# Predicted binding of nanobody variants to a haloarchaeal NYN domain protein

The site considered here poses a mixed chemical problem. Its loops and helix ends carry several aspartates, which favor positive charge or hydrogen-bonding groups, yet between them lie leucines, prolines, alanines and a glycine, which offer only shallow apolar surface. A binder must satisfy the acids without giving up close apolar contact. The target is an NYN domain-containing protein from Halobacteria, and the sequence shown may be one domain of it. The binder is a nanobody of 119 residues. Every structure and every binding outcome below was computed by a prediction model; none was measured.

Target sequence: MYVDGPNVLRDEFDVDLDDVRAVAERYGELSVGRLYLDENAPAGLIQAAEARGFEVVTTSGDVDVKLGVDATAATVEEAVDVLAVASRDTDFKPVLEAAAERGLATVAIAPGEHGRSDALRNTAHEAVTLD

Starting nanobody sequence: QVQLVESGGGLVQAGGTLKLSCAASGSLRGLITMAWYRQAPGKQRELVASIFIDGILDYADSVKGRFTISKDNAENTLYLRMNSLKPEDTAVYYCKADLARGYNVYDYWGQGTQVTVSS

Predicted complex (target, then binder):
């Protein structure tokens, strides 16, 4: 599972790390996965995520690009059976499409009702809303 | 909103035992750390013991081997068992919880409970 931290962990969504972990557990084959954070992430947030089994990836650059590269690499390397992306950013549509073309099951995870993306939801095999 | 309420303080003779409780109301989702701090008269507030969400414990050197921190997840209650109490343990004891909410970290404090150790 690949989590776009800046687009998911926002106060207006009322979503926390436990909600994200619960979705990973629902899909049995998903590891808790990777959480992508920018340079503004407080150290306590990183600690909370690691304690919950997330692999934290911190970048000063574009989180979207780093996530997209890593998820596509995992698809090509056949490192995962299910590709799940948690974000509202429609720029991840090609990532889901690439995984589907290689025969992977795909999941779009939205960070709440107001964080839904119809583009991601309509592209993935399954869509889940964090609440 | 999280509220923390300490109890179990009081007057005890040196060498005695007390057990402090900190009852949390509200959601502890996003919990990072729960901890006990203390503040003696004229001194700065200091860490006594902490428990990280993954179970890692930390103790101040002055209390190692005498104090035990624990947490009851079913009751959302933090405990501090204080054995072999000394007069220098006299302080107001505070409960603290740190939570990750959204892209931020918030801390919450109780009002404190007085512990007085007489010689």

Residues are numbered sequentially along each chain shown, not by an antibody scheme. On the target, the aspartates of the site are D11, D16, D18, D19 and D38, and its apolar residues include L9, L17, L37, P42, L45 and A51. On the binder, residues 29 to 32 lie in the first binding loop, 52 to 56 in the second and 100 to 106 in the third. The starting nanobody, the first baseline, had no reliably predicted placement on the target, so its contacts could not be assigned.

Variant 1. The edits were R29Q and G30N in the first loop and G102D in the third. No dependable contacts were known for the old residues. Binding of the target by this binder after the three edits was predicted to deteriorate, and the baseline stood. The new side chains had no reliable placement either. R29Q removed a positive charge and G102D added a negative one, a plausible handicap against an aspartate-rich site, though the edits were not separated.

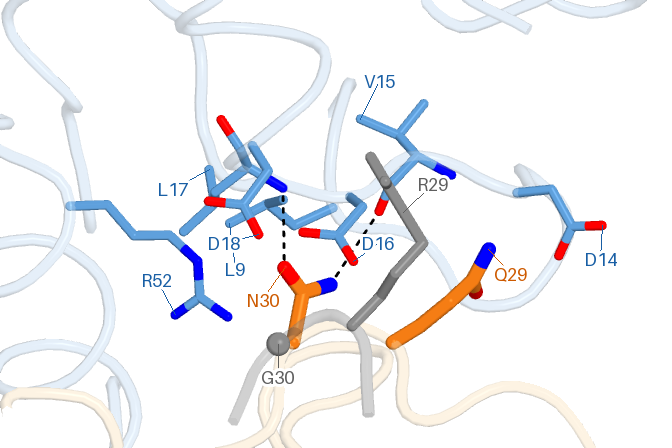
Close-up of R29Q and G30N, with target residues including D16, L17 and R52; old side chains are gray, new ones orange and target residues blue. Here and below, any dashes link polar atoms that lie close in one sampled model; the text goes by what most predictions agree on, which may be fewer bonds.

Variant 2. The edits were I32V in the first loop, F52T in the second, and G102L and Y106W in the third. The contacts of the residues replaced were again undetermined. With these edits applied, binding to the target was presumably reduced, and the baseline was kept. No trustworthy placement emerged, so the contacts do not explain the result or show which edit mattered.

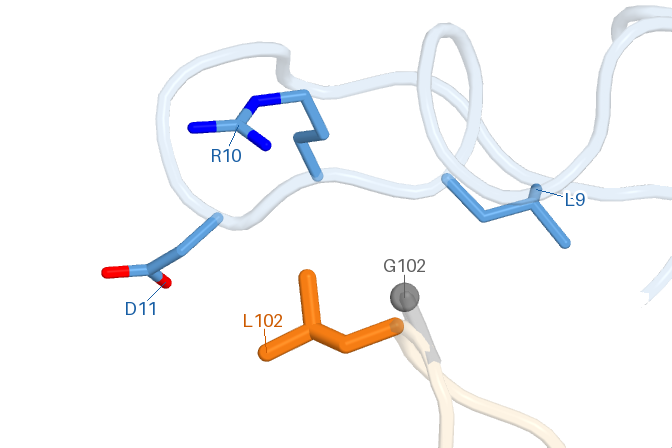
Close-up of G102L, with target residues L9, R10 and D11.

Variant 3. The single edit was A100G, near the start of the third loop, where the contacts of the original alanine were unresolved. The complex between the target and the A100G variant was predicted to bind less tightly than the baseline, which was retained. The placement stayed uncertain. Glycine lacks alanine's methyl group and makes a chain more flexible, and either change may have contributed.

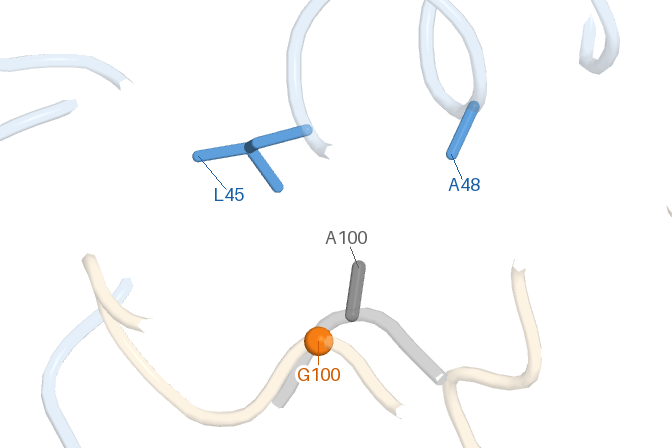
Close-up of A100G, with target residues L45 and A48.

Variant 4. The edits were L31V in the first loop and G102F and Y106E in the third. What the old residues touched was still unknown. Binding of the target by this binder after these edits was predicted to deteriorate, and none was carried forward. The model gave no dependable contacts for the new residues. Y106E brought a negative charge to an acidic site, which may have been unfavorable, but its share cannot be told from that of the other two.

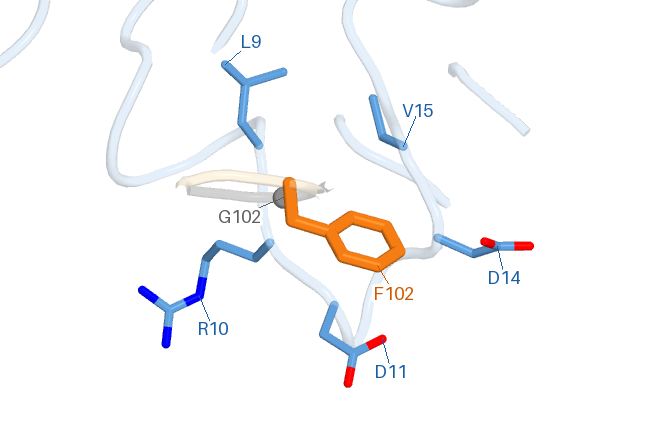
Close-up of G102F, with target residues including L9, R10 and D11.

Variant 5. The edits were I53V and D54G in the second loop and N104G in the third. The baseline offered no reliable contacts for any of the three. With the edits applied, binding to the target was presumably reduced, and the baseline did not change. The new placement was equally unclear. Charge does not account for the loss, since D54G removed a negative charge facing an acidic target; added flexibility from two glycines is one possibility.

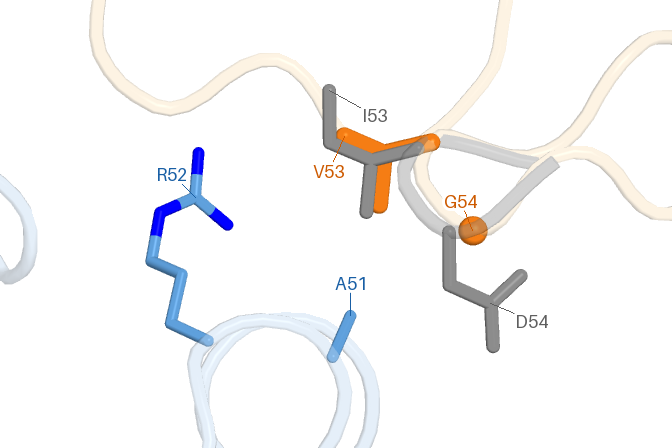
Close-up of I53V and D54G, with target residues A51 and R52.

Variant 6. The single edit was G30V in the first loop. The glycine had no side chain to offer, and its surroundings were not reliably predicted. The complex between the target and the G30V variant was predicted to bind more tightly than the baseline, so G30V was carried forward. V30 now lay against the target's D16, L17 and R52. The likely reason is that valine supplied an apolar surface, which suits L17, where glycine had none.

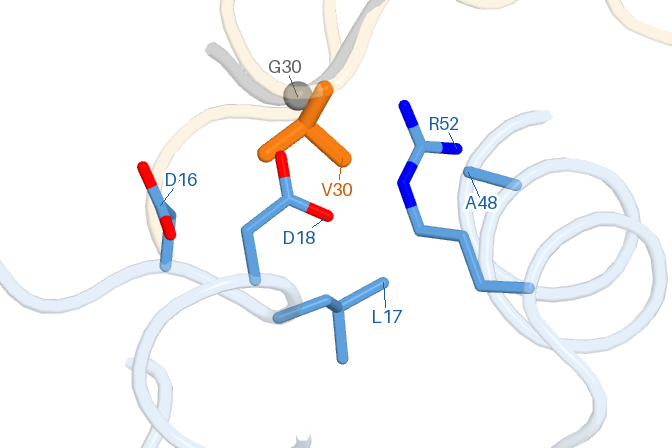
Close-up of G30V, with target residues including D16, L17 and R52.

Variant 7. The single edit was F52H in the second loop. In the baseline, F52 made only marginal contact with the target's Q47. Binding of the target by this binder after F52H was predicted to remain comparable, and the baseline was left as it was. H52 formed no lasting contact with the target. Since the phenylalanine had contributed so little, there was probably little to lose.

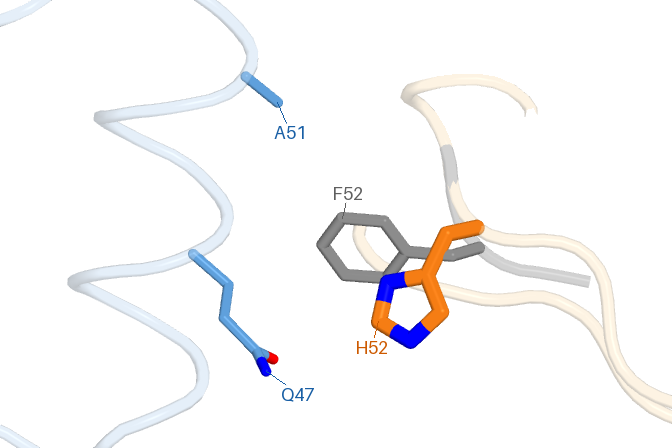
Close-up of F52H, with target residues Q47 and A51.

Variant 8. The edits were F52H in the second loop and R101P and G102N in the third. F52 grazed Q47, R101 grazed D11, and G102 had slight contact with L9, R10, D11 and L45. With the edits applied, binding to the target was presumably enhanced, and all three were carried forward. H52 now hydrogen-bonded to Q47, and P101 shared a backbone-to-backbone hydrogen bond with L17. N102 lay against L9 and R10 and hydrogen-bonded to D11 and to the backbone of V15. Elsewhere the binder's I53 gained A51, A100 gained G44 and Y103 gained P42, while R29 lost a salt bridge with D19, L31 a backbone hydrogen bond to R52, and V105 its contact with G44. Asparagine's polar side chain probably suited D11 better than glycine could, but the three edits were not separated here.

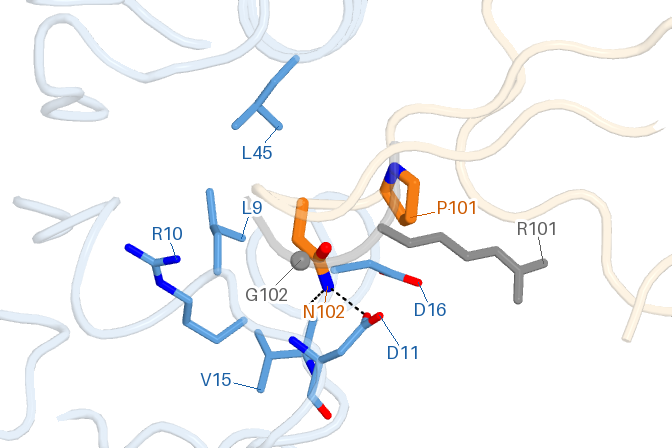
Close-up of R101P and G102N, with target residues including L9, D11 and V15.

Variant 9. The single edit was N102G in the third loop. N102 contacted L9 and R10 and hydrogen-bonded to D11 and to the backbone of V15. The complex between the target and the N102G variant was predicted to bind less tightly than the baseline, which kept its asparagine. G102 had only faint contact with L9, P42 and L45, and Y103 lost its contact with P42. R29 gained contact with D16 and N104 a hydrogen bond to D11, evidently without making up the difference. Loss of the asparagine's hydrogen bonds is the likely reason.

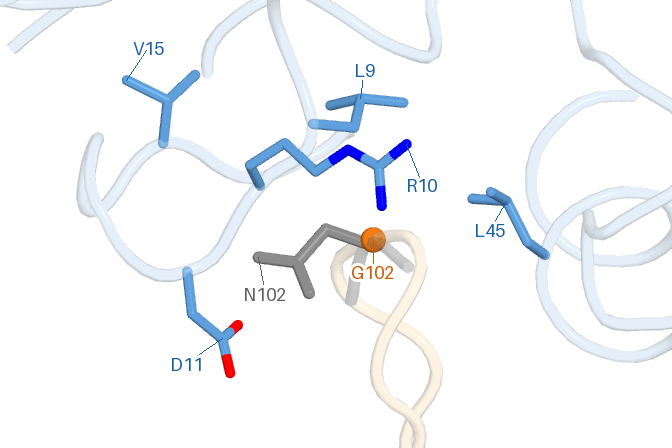
Close-up of N102G, with target residues including L9, D11 and V15.

Variant 10. The edits were A100Y, P101M and Y106D, all in the third loop. A100 rested on G44, P101 shared a backbone-to-backbone hydrogen bond with L17, and Y106 hydrogen-bonded to D11. Binding of the target by this binder after these edits was predicted to deteriorate sharply, and the baseline stood. No reliable placement remained. Y106D set an acid where a tyrosine had met D11, so repulsion may have played a part, though the other two edits could have done as much.

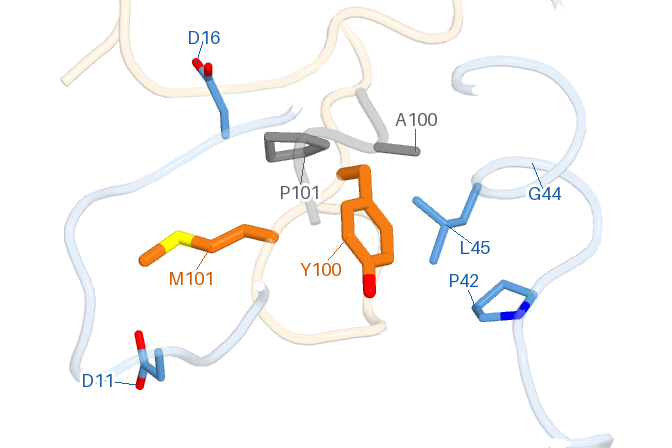
Close-up of A100Y and P101M, with target residues including D11, G44 and L45.

Variant 11. The edits were L31V and I32V in the first loop and I53V and I56T in the second. I32 lay against G44 and A48, and I53 against A51; L31 and I56 had no lasting contact. With the edits applied, binding to the target was presumably enhanced by a large margin, and all four were carried forward. V32 kept G44 but not A48, and V53 touched Q47 as well as A51. V31 and T56 still made no steady contact. R29 regained a salt bridge with D19, and A100 added L45. These modest changes do not fully explain so large a gain, and no single edit can be credited.

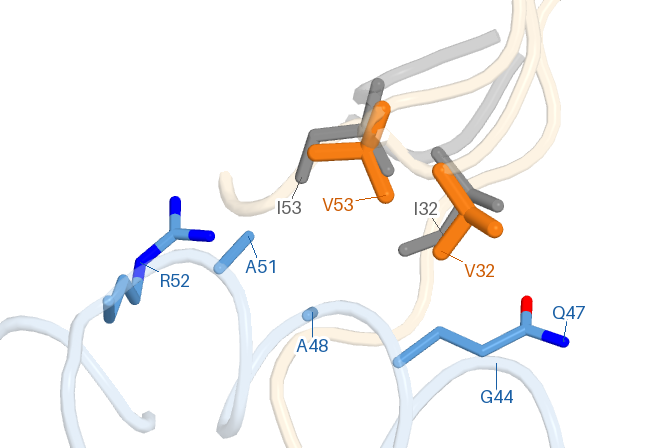
Close-up of I32V and I53V, with target residues including G44, Q47 and A51.

Variant 12. The single edit was V105F in the third loop, where V105 lay against P42. The complex between the target and the V105F variant was predicted to bind far less tightly than the baseline, which was retained. The model no longer placed the binder with any confidence. Phenylalanine is much larger than valine, and the space beside P42 may not have allowed for it.

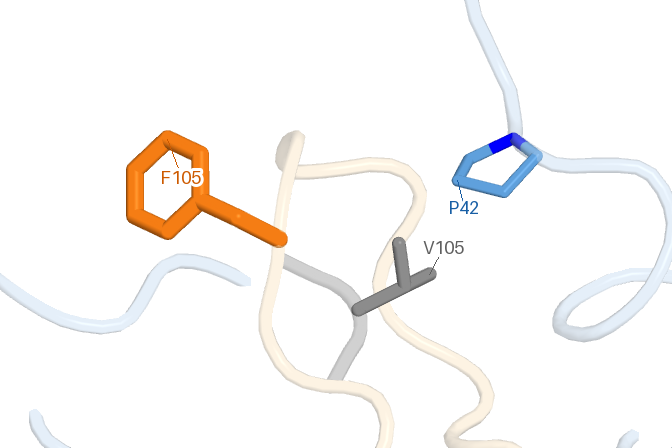
Close-up of V105F, laid onto the earlier design's pose, with target residue P42.

Variant 13. The single edit was P101R in the third loop. P101 shared a backbone-to-backbone hydrogen bond with L17. Binding of the target by this binder after P101R was predicted to deteriorate greatly, and the proline was kept. The dependable placement disappeared. Charge does not explain this, because a positive side chain should suit a surface rich in aspartate, and without a placement the contacts give no further clue.

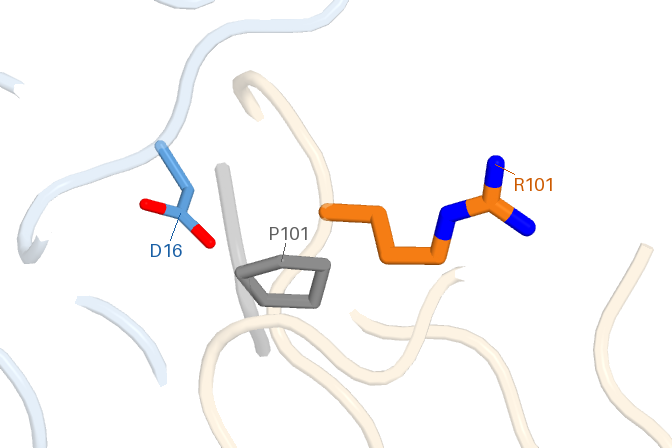
Close-up of P101R, with target residue D16.

Variant 14. The single edit was V105L, at the third-loop position whose valine touched P42. With V105L applied, binding to the target was presumably reduced, and the baseline did not change. L105 still touched P42, but Y103 no longer did, while N104 gained a hydrogen bond to D11. The larger leucine may have displaced Y103 from the proline.

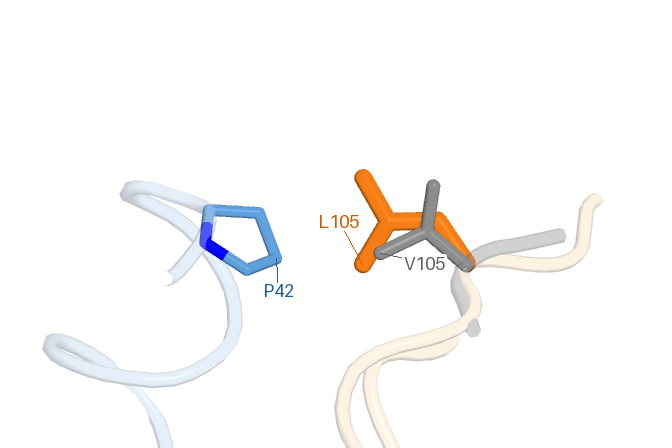
Close-up of V105L, with target residue P42.

Variant 15. The edits were V30Y and V32S in the first loop and A100I and N104K in the third. V30 lay against D16, L17 and R52, V32 against G44, and A100 against G44 and L45. N104 contacted D11 and hydrogen-bonded to its backbone. The complex between the target and this variant was predicted to bind far less tightly than the baseline, which stood. No reliable contacts survived. Extra bulk at positions 30 and 100 may have disturbed a close fit, but the four edits cannot be told apart.

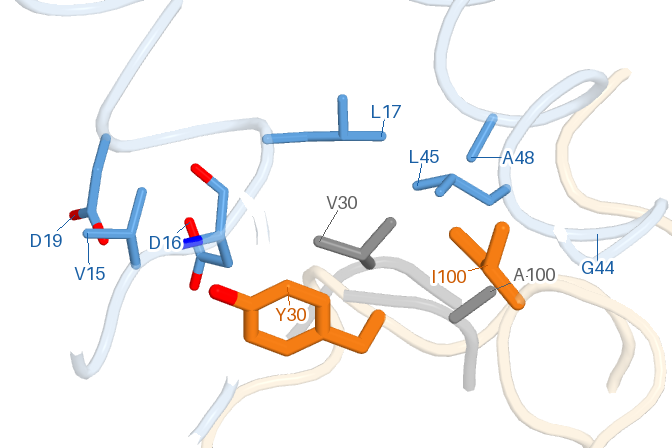
Close-up of V30Y and A100I, laid onto the earlier design's pose, with target residues including L17, G44 and L45.

Variant 16. The edits were V53R in the second loop and N102Y and Y103Q in the third. V53 touched Q47 and A51, and N102 held L9, R10, D11 and the backbone of V15. Y103 lay among P6, L9, R10, L37, D38, N40, A41, P42 and L45, hydrogen-bonded to D38 and its backbone, and shared a backbone-to-backbone hydrogen bond with L9. Binding of the target by this binder after these edits was predicted to deteriorate severely, and the baseline was kept. The confident placement was lost. Y103Q removed an aromatic ring from a largely apolar setting, a plausible cause, though not an isolated one.

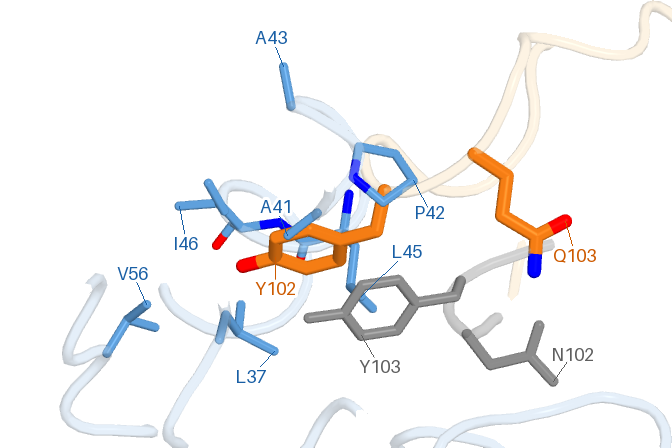
Close-up of N102Y and Y103Q, laid onto the earlier design's pose, with target residues including L37, P42 and L45.

The best design overall was therefore variant 11, which carries G30V, L31V, I32V, F52H, I53V, I56T, R101P and G102N. It was predicted to bind far better than the starting nanobody, through an interface modelled with moderate confidence.

Final nanobody sequence: QVQLVESGGGLVQAGGTLKLSCAASGSLRVVVTMAWYRQAPGKQRELVASIHVDGTLDYADSVKGRFTISKDNAENTLYLRMNSLKPEDTAVYYCKADLAPNYNVYDYWGQGTQVTVSS

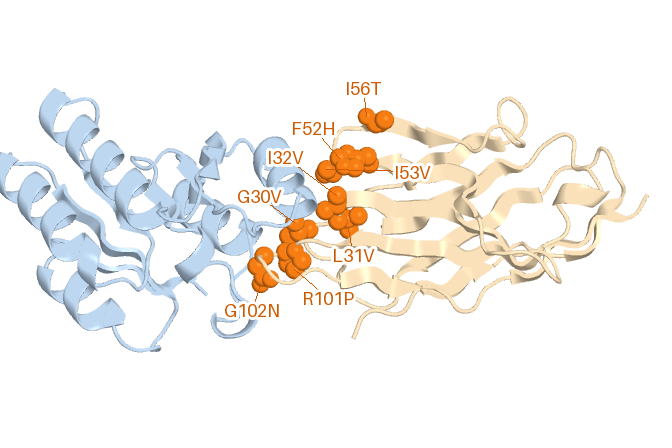
The whole final complex, with the target pale blue, the binder pale orange and the side chains that differ from the start shown as orange spheres.

What this target wants from a binder, as far as the predictions go, is a third loop that meets both its acids and its apolar surface. Y103 makes the most contacts, and the model favors keeping an aromatic residue with a polar group there, although its replacement was tried only alongside other edits. Position 102 favors asparagine, which reaches D11 and the backbone of V15; going back to glycine alone weakened predicted binding, and aspartate, leucine, phenylalanine and tyrosine appeared only in weaker combinations. Position 101 favors proline over arginine, for reasons the contacts leave open. Position 105 favors valine, since leucine and phenylalanine were each predicted to be worse on their own.

Around this core, small apolar side chains appear to suit the shallow surface: valine at 30 against L17, valine at 32 by G44, valine at 53 by A51, and alanine at 100 by G44 and L45. Only the gain from G30V and the loss from A100G were seen in isolation, the latter before a reliable placement existed. I32V and I53V each appeared in a weaker combination as well as in the strongest one, so their value may depend on context. Histidine at 52 made no difference alone. R29 pairs with D16 and D19, while N104 and Y106 hydrogen-bond at D11, which argues for keeping all three, though none was tested singly. The predictions advise against added bulk at 105 and, more tentatively, against bulk at 100 and new negative charge near D11.